Minibinder design against a bacterial DUF2958 protein

The target was a bacterial protein containing a DUF2958 domain, and the sequence used may cover only one domain of it.

Target sequence: MKMMTKELVSAFAKQGDTDGKGEEKTQVLAHFFTGSWDWWATEYDPKDRVFFGLVKGFEVELGSFSLDELEQNSCNVKPFGGVERDLYWQPKSLAEVRRSINGNGR

Starting binder, a 70-residue minibinder: SWREMIENFSPQFVAALFTAYVEGALRAGDLDIMRELYGAAERILERFPDDPIAPHIRELREQLREALNQ

Here is the predicted structure of the unmutated complex.
């Protein structure tokens, strides 16, 4: 599976910098996961090959993460514990993602 | 190998993959893999002693220790 596609590069370029948009209007364009860890990407810098988004690991926090690291640790290379791209991901707002992490929280 | 992983990847990705391996080893009851992961935890903590992942790696190490003493 590919961790990045031409379609995704175009979608990230179209959204651009999300600073100042607010989380209800910021779209999560890709979702990556392994085990209990999730990466929800809202921005991508093609020069540095770095995403920005929400990371759920030991904590839930915004941060940067590397496409090169996702590719080098993907299920294509690691038969166990490899990172997968959610192939059924439907774009939704960052606010919606945070609500889903909190479960059925009001 | 864990040594190569720890040396070549960010603490974030090292922690993510280590967590997945620990969860899998505990579920499978694989004592040899648990012992290997205990050693890997020690190396992670040597490499990233002050990183925010360190308290969580210590917790995973304790889970491995408890399971190995069953």
């Amino acid at each position: 599976m590919k961790m990045m596609t031409k379609e995704l590069v175009s979608a990230f370029a179209k959204q651009g910098d999300t600073d100042g948009k607010g989380e209800e209007k910021t779209q999560v364009l890709a979702h990556f996961f392994t085990g209990s860890w999730d990466w929800w990407a809202t921005e991508y810098d093609p020069k540095d090959r770095v995403f920005f988004g929400l990371v759920k690991g030991f904590e839930v926090e915004l941060g940067s993460f590397s496409l090169d690291e996702l590719e080098q640790n993907s299920c294509n290379v690691k038969p166990f514990g490899g990172v997968e791209r959610d192939l059924y991901w439907q774009p939704k707002s960052l606010a919606e993602v945070r609500r889903s992490i909190n479960g059925n929280g009001r | 190998s864990w040594r190569e992983m720890i040396e070549n990847f960010s603490p974030q990705f090292v922690a993510a993959l280590f967590t997945a391996y620990v969860e899998g080893a505990l579920r499978a009851g694989d004592l040899d893999i648990m012992r290997e992961l205990y050693g890997a935890a020690e190396r992670i903590l040597e490499r990233f002693p002050d990183d925010p992942i360190a308290p969580h790696i210590r917790e995973l190490r304790e889970q491995l220790r408890e399971a190995l003493n069953q």

The site on the target included a helical stretch (E69, L70, Q72, N73), strand residues such as W37 and W39, and loops carrying S36, F58, K78 and F80. The binder met it mainly with helix 2 and the loop before it, with further contacts from helices 1 and 4. All structures and binding effects described here were predicted by computer, and none was measured in a laboratory. Each trial made one swap in the incumbent, the best design up to that point, and was compared with it.

In trial 1, under A15→P, predicted affinity moved sharply downward. The binder's A15, in helix 2, had rested against the target's W37 and F58, but the proline variant could not be placed on the target with any confidence. Proline lacks the backbone NH that a helix needs for hydrogen bonding, so it probably distorted the main binding helix. The starting design remained the incumbent.

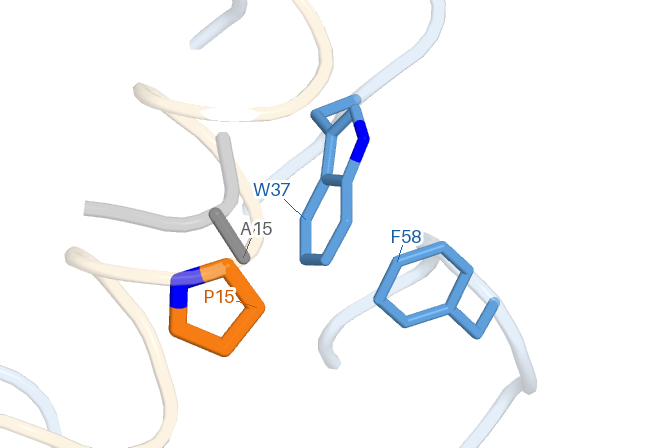
Close-up of A15→P beside the target's W37 and F58, with the old side chain in gray, the new one in orange and target residues in blue. Dashes in these pictures mark polar contacts in a single prediction; a bond that most other predictions lack is treated as absent in the text.

In trial 2, modelled binding under L60→Q was improved. Both leucine and glutamine at this helix 4 position lay against the target's F58, so the contacts alone did not explain the gain. One possibility is that the spot is partly exposed, which would suit a side chain that can touch the ring while offering a polar tip to water. The Q60 design became the incumbent.

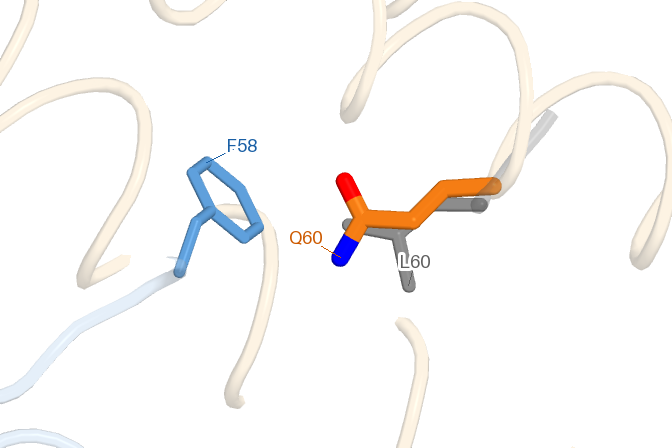
Close-up of L60→Q with the target's F58.

Once Q60→K was introduced in trial 3, the binder was predicted to hold the target more loosely. Glutamine had leaned on the target's F58, whereas lysine found no stable partner, and the binder's T19 also lost its contact with the target's W37. The long, charged side chain may have preferred solvent to the ring. Q60 was retained.

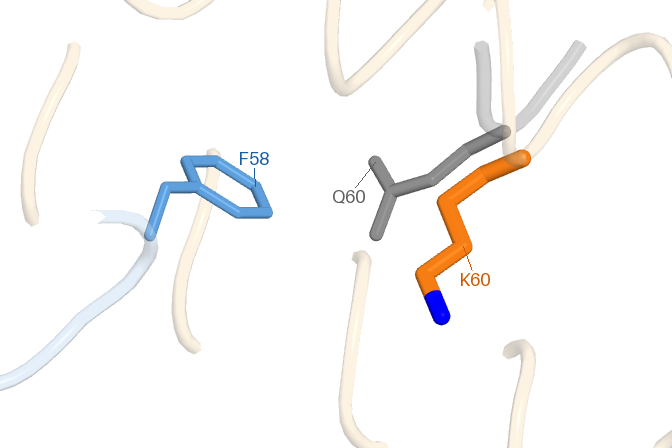
Close-up of Q60→K with the target's F58.

Trial 4 tested M5→F, which strengthened the computed interaction with the target. Methionine in helix 1 had lain against the target's K78, while phenylalanine only grazed N73 and K78, and the binder's Q12 lost a contact it had been making with the target's W37. These changes did not account for the gain, which may have come from within the binder. F5 was carried forward.

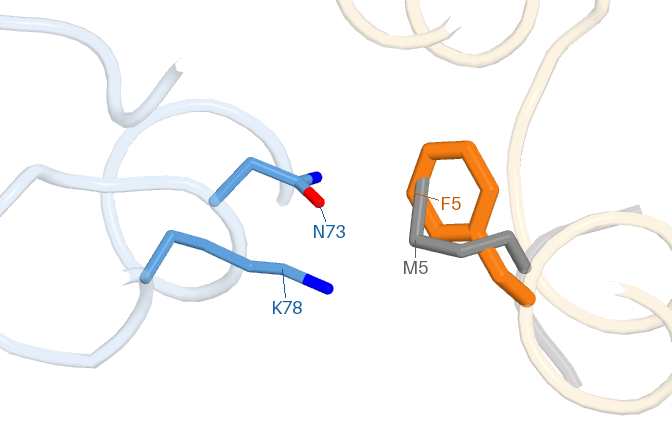
Close-up of M5→F near the target's N73 and K78.

After A15→V in trial 5, the expected affinity was much lower. Valine still touched the target's W37 and F58, and the binder's Y21 gained a hydrogen bond to the backbone of the target's F80. However, the binder's T19 came off W37, and its I53 and Q60 came off F58. The branched side chain probably acted as a wedge, holding the two rings away from their other partners. Alanine stayed.

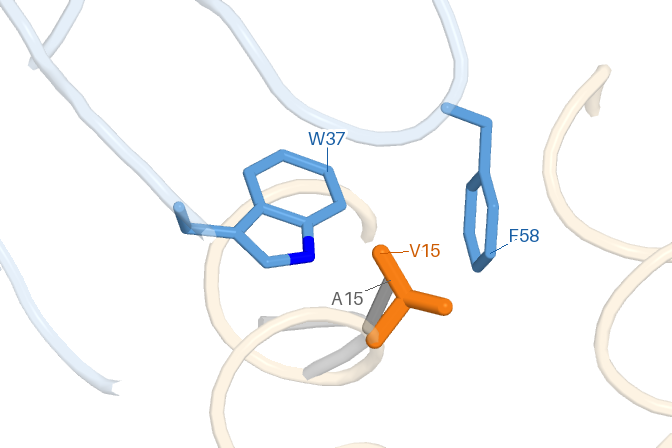
Close-up of A15→V with the target's W37 and F58.

Trial 6 was L17→I, and the predicted verdict was a gain. In the incumbent, this helix 2 leucine had sat against the target's G81. Isoleucine instead met the target's N73 and K78, the partners leucine had had in the starting design. The two residues are equally large and both hydrophobic, so the benefit probably lay in shape, with the earlier branch fitting better against N73 and the carbon stem of K78. I17 joined the incumbent.

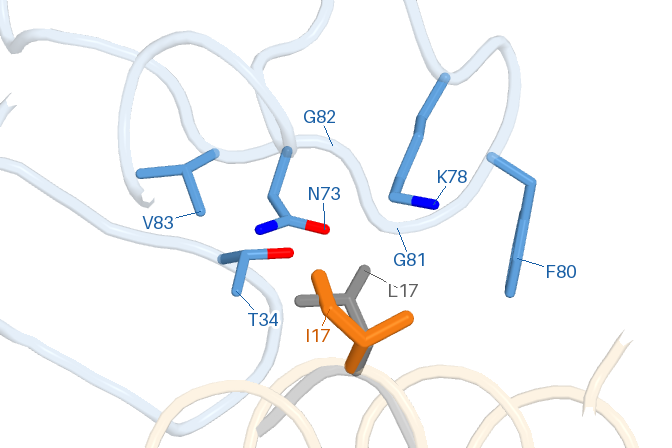
Close-up of L17→I among target residues including N73, K78 and G81.

In trial 7, under Q12→M, predicted affinity hardly moved. The binder's Q12, in helix 2, had touched the target's W37 and formed a hydrogen bond with W39. Methionine gave up that bond and brushed lightly against the target's W37, W39, V55, S64 and F65. Loose hydrophobic contact seemed to be worth about as much as the specific polar one. The incumbent kept Q12.

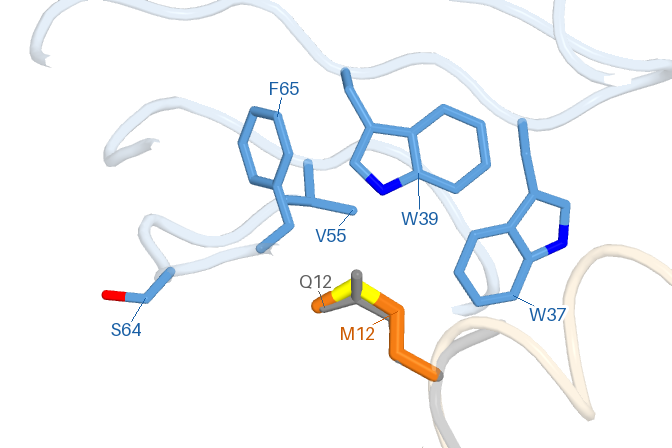
Close-up of Q12→M with the target's W37, W39, V55, S64 and F65.

In trial 8, modelled binding under Q60→N was severely impaired. Asparagine carries the same amide as glutamine on a chain one carbon shorter, and it scarcely reached the target's F58. The binder's T19 also lost touch with the target's W37. Taken with leucine and lysine, this suggested that the position needed an uncharged side chain able to rest on the ring, and that polarity alone was not enough. Asparagine's weaker preference for helices may have added to the cost. Q60 stayed.

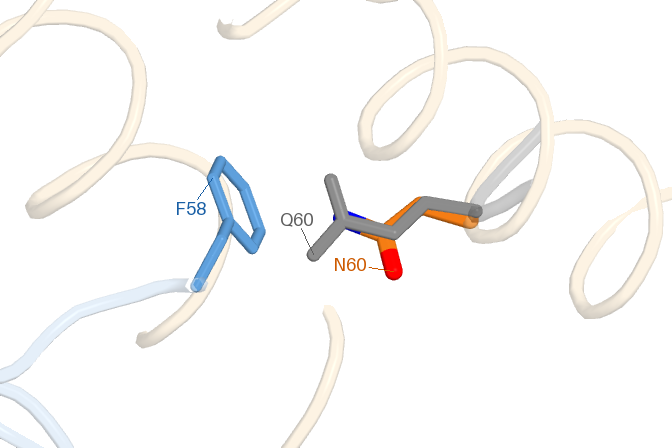
Close-up of Q60→N with the target's F58.

With I17→E in trial 9, the binder was predicted to hold the target far more loosely. Isoleucine had nestled against the target's N73 and K78, and the glutamate variant gave no reliable bound arrangement. A nearby lysine might seem to invite an acid, but the position probably depended on hydrophobic packing, and burying a carboxylate costs it much of its hydration. The swap was discarded.

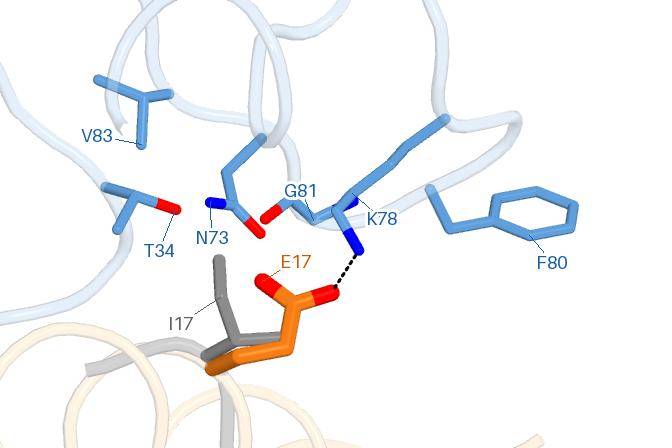
Close-up of I17→E among target residues including N73, K78 and F80.

Trial 10 tested F13→M, which strengthened the computed interaction. Phenylalanine in helix 2 had contacted the target's W39, E69 and L70. Methionine kept E69 and L70, let go of W39 and reached the target's N73 and V83. A flexible hydrophobic chain could plausibly follow the surface around L70 and V83 more closely than a rigid ring. M13 became part of the incumbent.

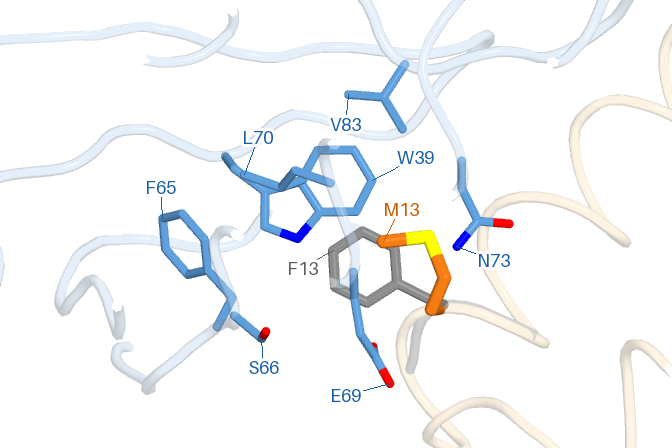
Close-up of F13→M among target residues including W39, E69, L70, N73 and V83.

After M13→R in trial 11, the expected affinity was far lower. Methionine's fit against the target's E69, L70, N73 and V83 gave way to a complex too uncertain to interpret. Arginine is also long and flexible, and might have paired with E69, but its bulky charged end was probably a poor match for L70 and V83. The incumbent kept methionine.

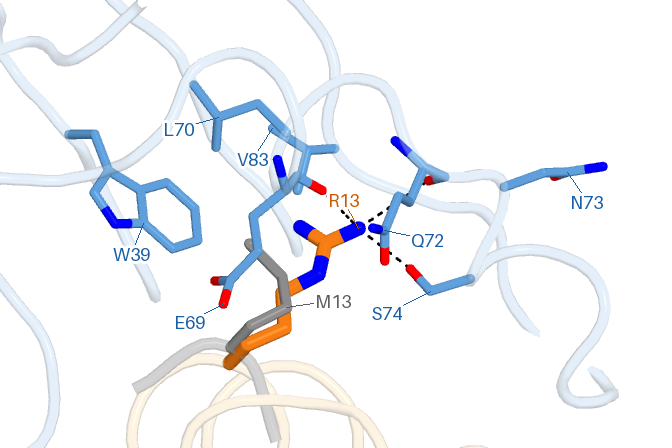
Close-up of M13→R among target residues including E69, L70, N73 and V83.

Trial 12 was Q63→E, and the predicted verdict was neutral. Neither residue at this helix 4 position made lasting contact with the target. The added charge presumably sat outside the interface, where it mattered little. Q63 was left in place.

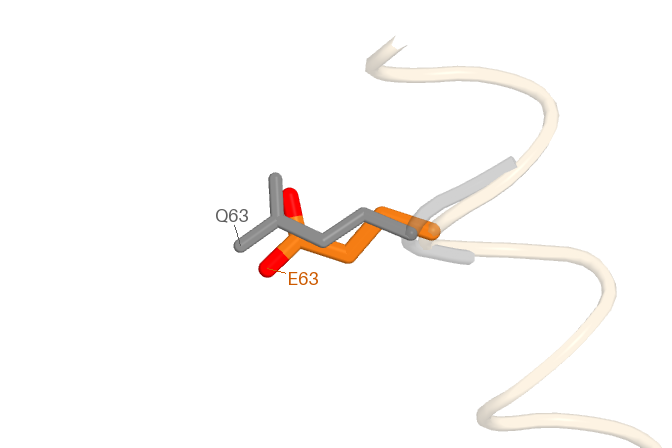
Close-up of Q63→E, with no target residue near enough to be drawn.

Trial 13 repeated A15→V on the updated incumbent, and predicted affinity moved downward, though less steeply than before. Valine again kept alanine's contacts with the target's W37 and F58, while the binder's I53, I57 and Q60 all lost F58. Seeing helix 4 part from that ring in both backgrounds supported the idea that position 15 had room only for a very small side chain. A15 was retained.

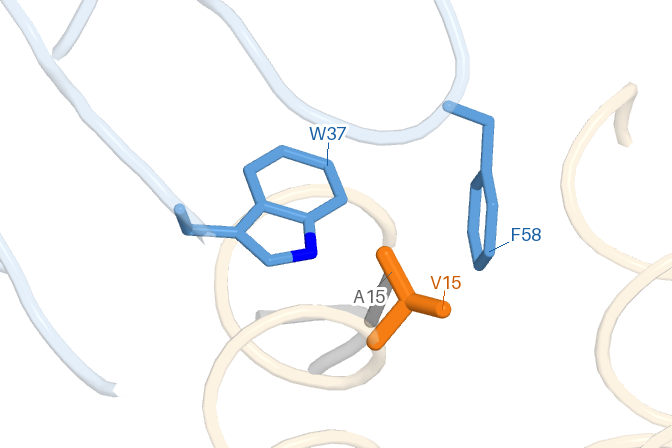
Close-up of A15→V in trial 13, with the target's W37 and F58.

In trial 14, modelled binding under F9→M was roughly preserved. The binder's F9, in the loop before helix 2, had lain along the target's E69, Q72 and N73. Methionine held on to E69 and Q72 but not N73. An aromatic ring was apparently not essential for covering this part of the target helix. With no clear gain, F9 stayed.

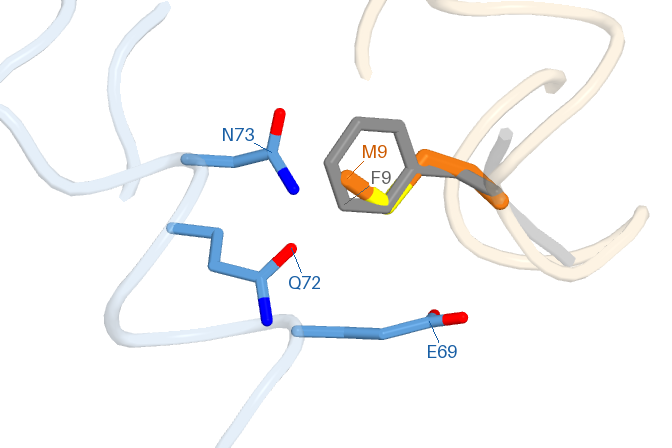
Close-up of F9→M with the target's E69, Q72 and N73.

When Q12→M was tried again in trial 15, the binder was predicted to hold the target about as before. Methionine once more traded glutamine's contact with the target's W37 and hydrogen bond to W39 for glancing contacts with those rings, V55, S64 and F65. This time the binder's I17 also lost the target's N73, and its Y21 lost the hydrogen bond to the target's F80 backbone. The contacts did not show why these losses cost so little. Q12 was kept.

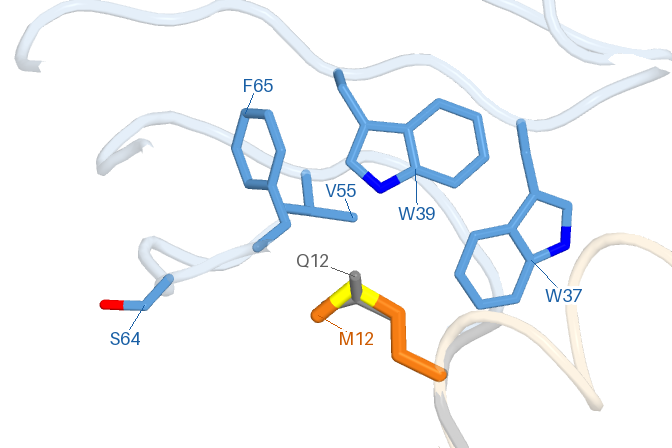
Close-up of Q12→M in trial 15, with the target's W37, W39, V55, S64 and F65.

Trial 16 tested S10→N, which weakened the computed interaction. The binder's S10, in the loop, had hydrogen-bonded to the target's E69 through both backbone and side chain. Asparagine kept both bonds and added some packing against E69, so the contacts did not explain the loss. Serine often caps the start of a helix, and its compact hydroxyl may have suited the local geometry better. S10 stayed.

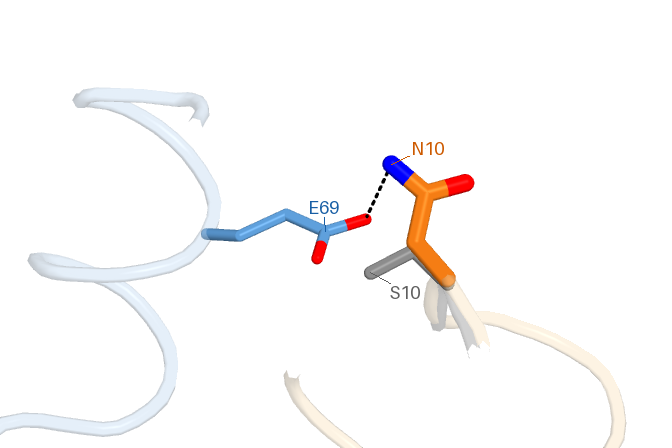
Close-up of S10→N with the target's E69.

After H56→Y in trial 17, the expected affinity was about the same. Histidine in helix 4 had rested on the target's F58. Tyrosine did too, and also touched and hydrogen-bonded to the target's E59. The new bond may have gained little because an exposed glutamate is already well served by water. H56 was retained.

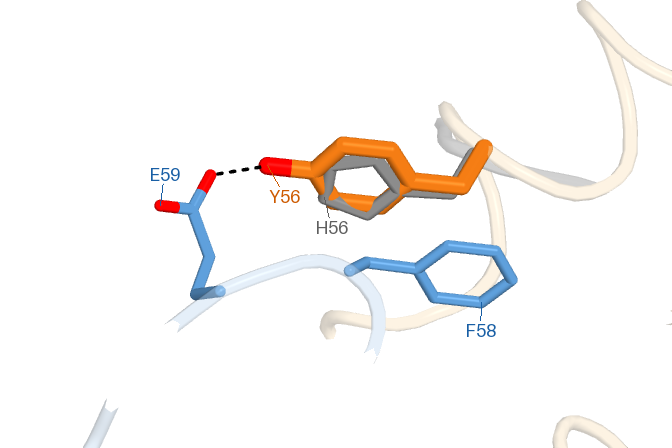
Close-up of H56→Y with the target's F58 and E59.

The best design overall was the one reached in trial 10, carrying M5→F + F13→M + L17→I + L60→Q. It was predicted to bind far better than the starting design, and its interface was modelled with confidence.

Final binder: SWREFIENFSPQMVAAIFTAYVEGALRAGDLDIMRELYGAAERILERFPDDPIAPHIREQREQLREALNQ

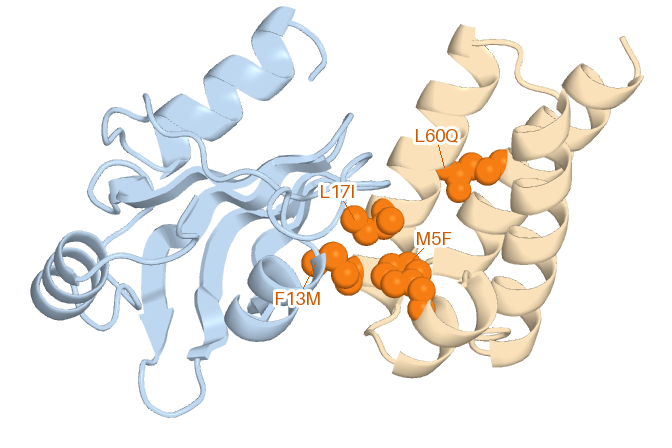
The whole final complex, with the target in pale blue, the binder in pale orange and the side chains that differ from the start as orange spheres.

The predictions favored a binder whose helix 2 carried the interface with well-fitted hydrophobic side chains: flexible methionine at 13 against the target's L70 and V83, isoleucine at 17 against N73 and K78, and small alanine at 15 beside W37 and F58. On helix 4, they favored glutamine at 60, which joined the binder's I53, H56 and I57 around the target's F58. They also preferred serine at 10 for bonding to the target's E69, and phenylalanine at 5, although it lay outside the final interface. The binder's A16 and T19 on the target's W37, Y21 on F80 and E23 bonded to S36 were part of that interface but were never varied. Positions 9, 12, 56 and 63 tolerated the alternatives tried. The predictions argued against arginine at 13, glutamate at 17, proline or valine at 15, lysine or asparagine at 60, and asparagine at 10.